The site examined here, on a DUF2087 domain-containing protein from Bifidobacterium, mixes greasy side chains with arginines, acids and exposed backbone. A binder has to cover the nonpolar surface without stranding polar groups that would otherwise pair with water. Every structure and binding outcome below was computed, not measured.

Target sequence: MREHIDTTLRECRMLLTMLRTPKLRQMLVRVLAAQDDQDTRNNTANAANAAASTIIPTTITVEEPLRQLSWLHDDGTLSNEDLTAAADDIKLLLGDTAILEMPRITQLPSDNASRIRILTTIIERVFTNLGPRPQLSEPELNARLAMLVDEVAVIRRYAVDYGILKRSPDGSVYWYSATAKNTF

Starting binder, a 72-residue minibinder: DIFRKLRKIAFEAEEEFKDDPEKQKKFFEKFGRFINKVQNRLESEESDSLEDFYEEELEELYDFFEELIEEE

The binder's first two helices faced the target, and the starting design served as the first lead. Mutations always refer to the binder.

## Step 1: I35V and E60D

I35, in helix 2, grazed target A146, while E60, in helix 3, had no lasting contact. Computed binding went up, and this variant became the current lead. V35 packed against target M147 and D60 stayed clear. The smaller side chain may have fitted better, although neither mutation was tested alone.

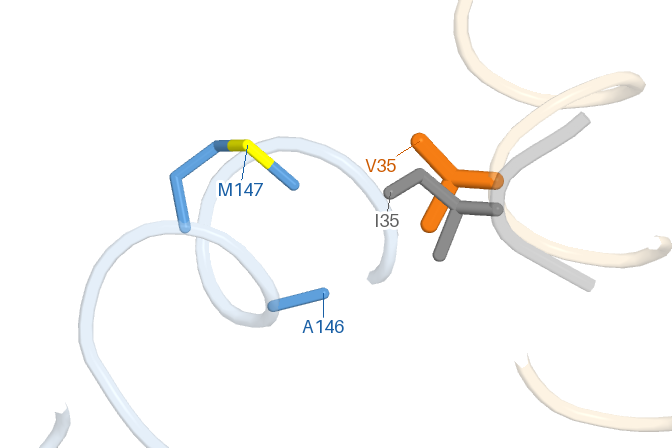
I35V near target A146 and M147, with the old side chain gray, the new one orange and target residues blue. The close-ups each come from a single predicted structure, whose polar contacts are dashed; only those that persist from model to model count as bonds in the text.

## Step 2: F11L and Q39N

F11, in helix 1, lay against target I99, L100, R125 and M147; Q39, in helix 2, only brushed the target. The variant ranked lower. L11 kept just I99 and L100, and N39 made no lasting contact. Leucine probably could not span the surface that the ring had covered.

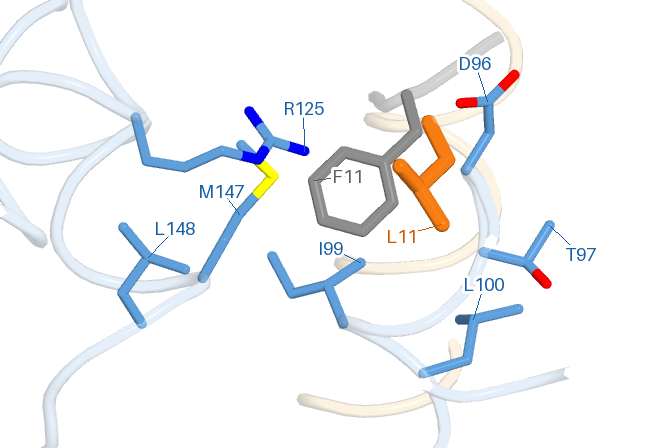
F11L among target I99, L100, R125 and M147.

## Step 3: R4D

R4, in helix 1, formed a salt bridge with target E101. Reversing its charge left computed binding essentially unchanged, and the mutation was not kept. D4 found no partner, while binder R7 gained packing against target R104. The bridge seemed dispensable, as solvent-exposed ones often are.

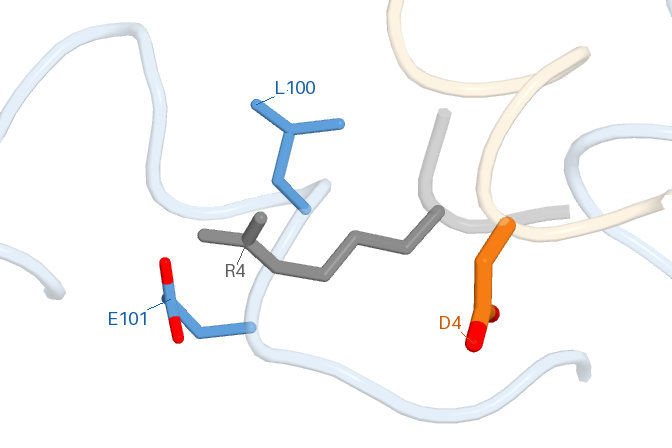
R4D near target L100 and E101.

## Step 4: R4K, F28I and F31L

Alongside R4's salt bridge, this step altered two helix 2 rings: F28, against target E140 and R144, and F31, against A143 and M147. A large predicted loss followed, with no reliable placement of the binder. Since position 4 had tolerated charge reversal, one or both ring replacements were the likelier cause.

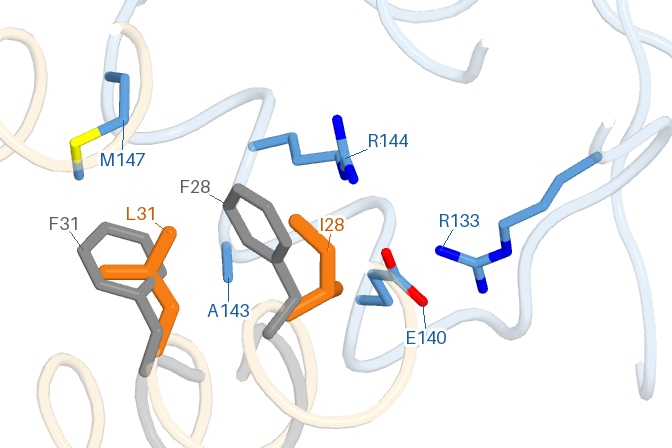
F28I and F31L, overlaid on the lead's pose, near target E140, A143, R144 and M147.

## Step 5: R7E

R7, in helix 1, hydrogen-bonded to the backbone of target I99, M102 and M147 and rested against M147. Computed binding went down sharply, and the binder's position became uncertain. Arginine can donate hydrogen bonds to several backbone carbonyls at once, so glutamate presumably removed an anchor.

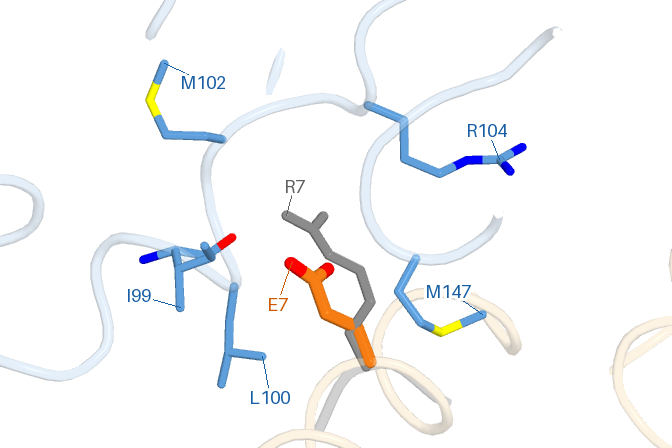
R7E, overlaid on the lead's pose, near target I99, M102 and M147.

## Step 6: R7Q and E14Y

R7 supplied those backbone bonds, while E14, also in helix 1, formed salt bridges with target R125 and R144 and a hydrogen bond with N129. This pair ranked far lower and gave no dependable model of the complex. Glutamine lacks arginine's reach and tyrosine lacks glutamate's charge; either could have been responsible.

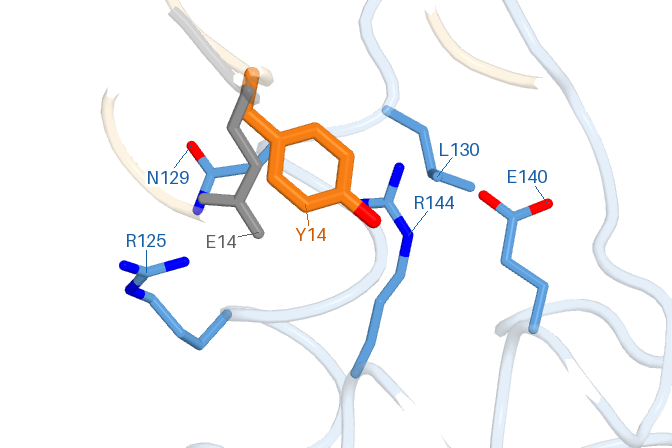
E14Y, overlaid on the lead's pose, near target R125, N129 and R144.

## Step 7: F11Y and F28D

F11 covered the target's patch around L100, and F28 lay along E140 and R144. The predicted loss was large, and no convincing binding arrangement emerged. Burying a hydroxyl, or replacing a ring with an acid beside E140, could each have been costly.

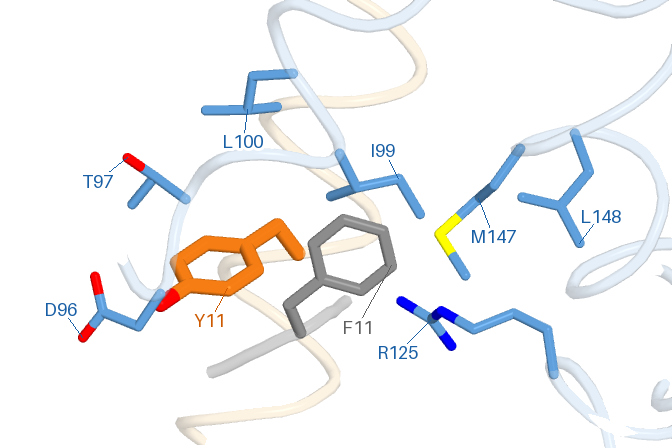
F11Y among target I99, L100, R125 and M147.

## Step 8: R7W and Q24K

R7 gripped the target backbone, and Q24, in helix 2, hydrogen-bonded to target R133, R144 and the L130 backbone. Computed binding went far down, leaving the binder without a well-defined position. Tryptophan probably could not reproduce R7's bonds, and lysine would have brought positive charge near two arginines.

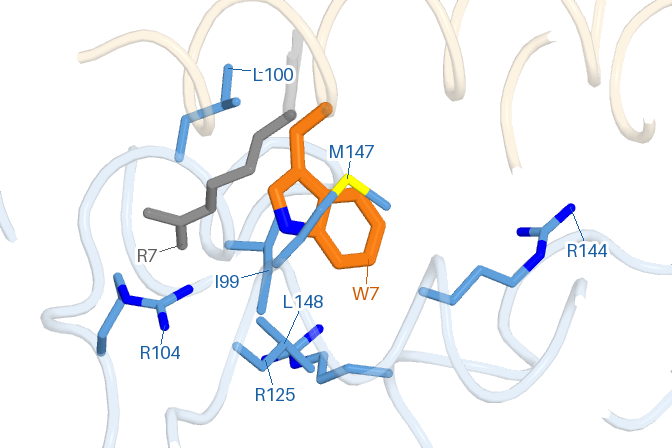
R7W near target I99, R104 and M147.

## Step 9: F11I and E14D

F11 and E14 both reached target R125, one by packing and the other through charge. Shortening both ranked the design much lower. I11 touched only L100, while D14 retained R144 and N129 but lost R125. Reach appeared to matter even with greasiness and charge preserved, though the two effects could not be separated.

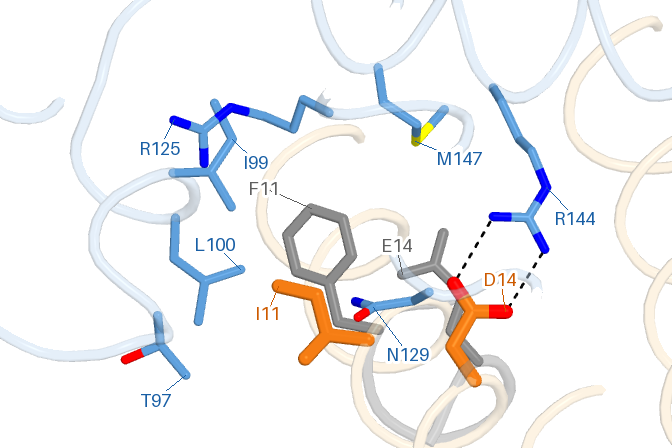
F11I and E14D near target L100, R125, N129 and R144.

## Step 10: K8Y and V35I

K8, in helix 1, skimmed target L100, and V35 sat against M147. The result was a large predicted loss. Y8 packed on L100 and I35 on A146, but binder F3 and L6 lost M147, and F11 lost I99. The added bulk may have displaced helix 1.

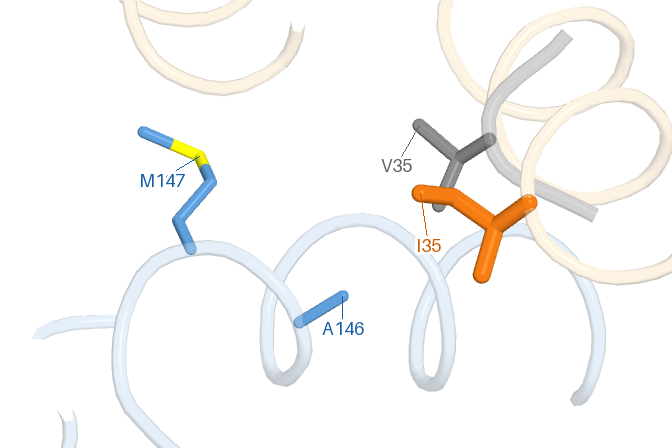
V35I beside target A146 and M147.

## Step 11: R4D, A10G and L50E

R4 paired with target E101, A10 in helix 1 touched M147, and L50 in helix 3 made no lasting contact. Together these mutations ranked higher and were carried into the current lead. D4 just reached target R104, G10 hardly met M147, and E50 stayed clear. Binder R7, E14 and F28 gained packing on R104, M147 and A143 respectively, while some other contacts lapsed. Glycine may have let the helix resettle, but only R4D had been tested alone, without benefit.

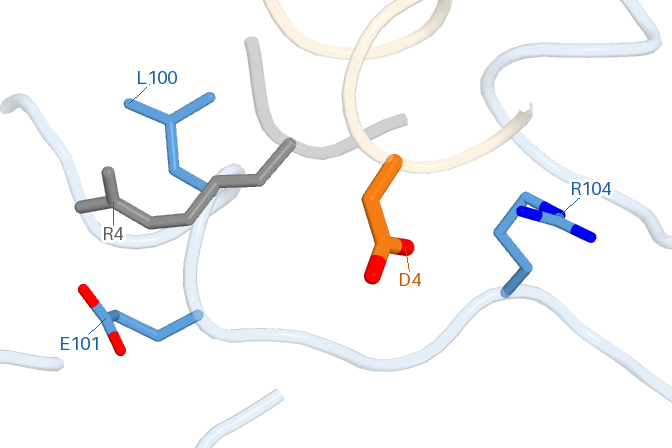
R4D near target E101 and R104.

## Step 12: F3A and E29R

F3, in helix 1, leaned on target R104. E29, in helix 2, hydrogen-bonded to S137 despite the like charge of nearby E140. Computed binding went down. A3 only grazed R104, and R29 brushed P139 without pairing with E140. Lost ring packing or the lost hydrogen bond might have outweighed any relief of repulsion.

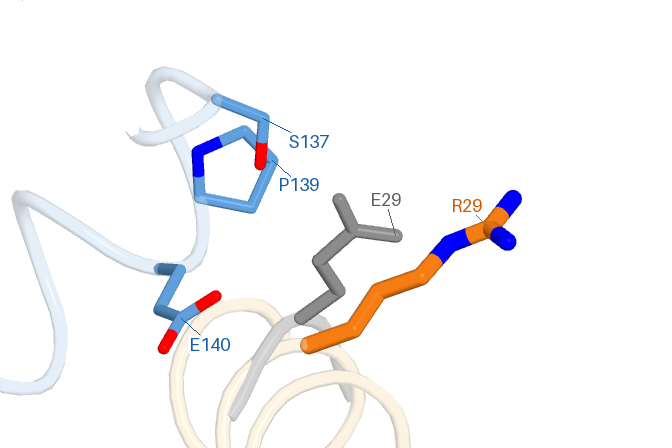
E29R near target S137, P139 and E140.

## Step 13: E14H and E29M

E14 bridged target R125 and R144, and E29 bonded to S137. Replacing both acids brought a large predicted loss. H14 merely packed against N129, and M29 against P139. Packing apparently could not substitute for the polar bonds.

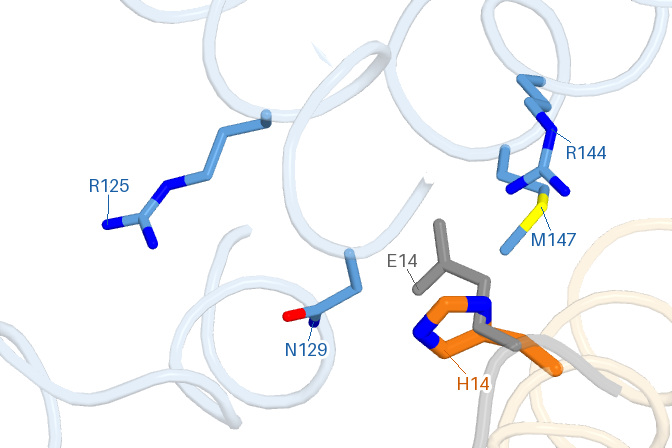
E14H near target R125, N129 and R144.

## Step 14: E29D, N36K and E57L

In helix 2, E29 and N36 hydrogen-bonded to target S137 and N142 respectively; E57, in helix 3, had no regular partner. The variant ranked far lower and could not be placed reliably. Disrupting those hydrogen bonds was a plausible cause, but no single mutation could be blamed.

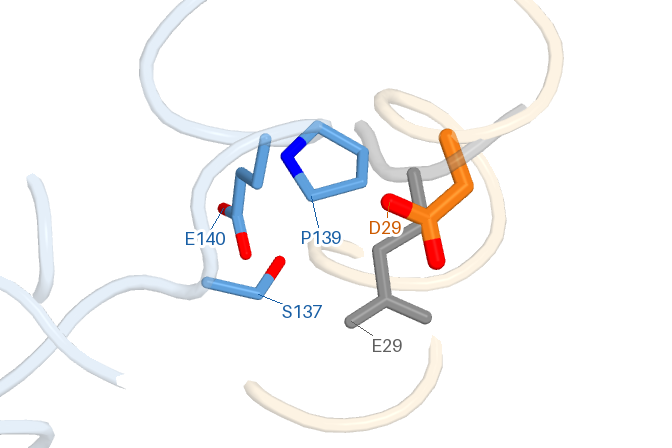
E29D near target S137, P139 and E140.

## Step 15: E14K

Besides its two salt bridges, E14 packed against target N129 and M147. With this lone mutation, computed binding went down steeply. K14 hydrogen-bonded to the R125 backbone but placed its positive charge near R144. Together with the tyrosine, aspartate and histidine variants, this suggested a need for both negative charge and glutamate's length.

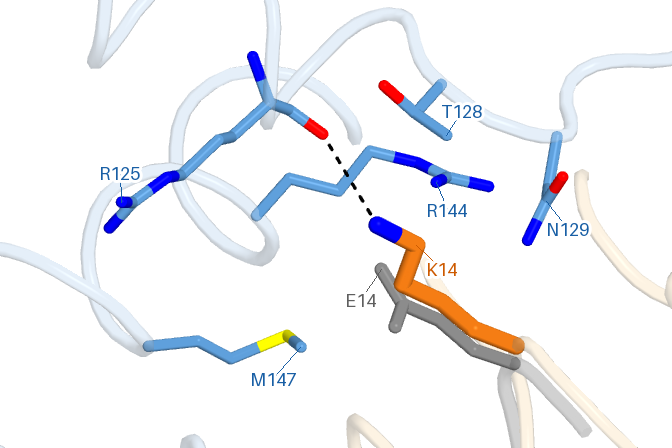
K14 in place of E14, near target R125, N129 and R144.

## Step 16: F31M

F31 packed against target A143 and M147. Methionine gave a predicted gain and was kept. M31 touched only A143, while binder E29 gained packing on E140. A flexible side chain may have fitted more comfortably, but the contacts did not clearly explain the gain.

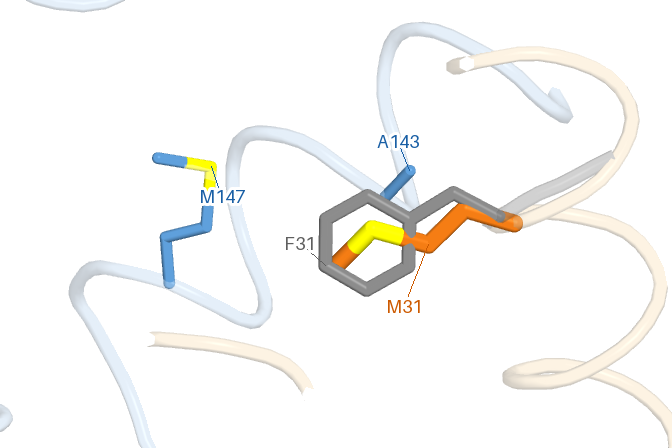
F31M beside target A143 and M147.

## What the predictions favored

The best design came from step 16 and carried R4D, A10G, F31M, I35V, L50E and E60D. It ranked far higher than the start, with a confidently modelled interface in which D4 now formed a salt bridge with target R104.

Final binder: DIFDKLRKIGFEAEEEFKDDPEKQKKFFEKMGRFVNKVQNRLESEESDSEEDFYEEELEDLYDFFEELIEEE

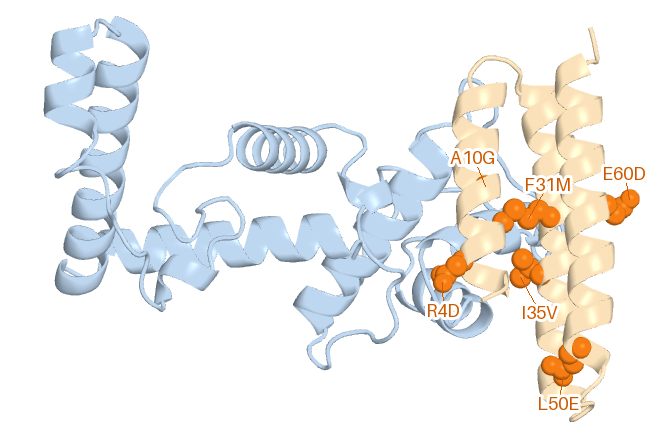
The final complex, with the target pale blue, the binder pale orange and side chains that differ from the start as orange spheres.

The predictions most clearly favored binder R7, bonding to the target backbone at I99, M102 and M147, and E14, reaching target R125 and R144. Single mutations at either position caused large predicted losses, and methionine ranked above phenylalanine at 31, against target A143.

Less directly, combined mutations favored phenylalanine at 11 over target L100 and M147, at 28 along E140 and R144, and at 3 against R104. They also supported compact valine at 35 and the hydrogen bonds of Q24, E29 and N36. Position 4 accepted either charge. The changes to avoid were removing R7, shortening or neutralizing E14, putting positive charge near target R144, and probably shrinking F11 or adding bulk at 8 and 35.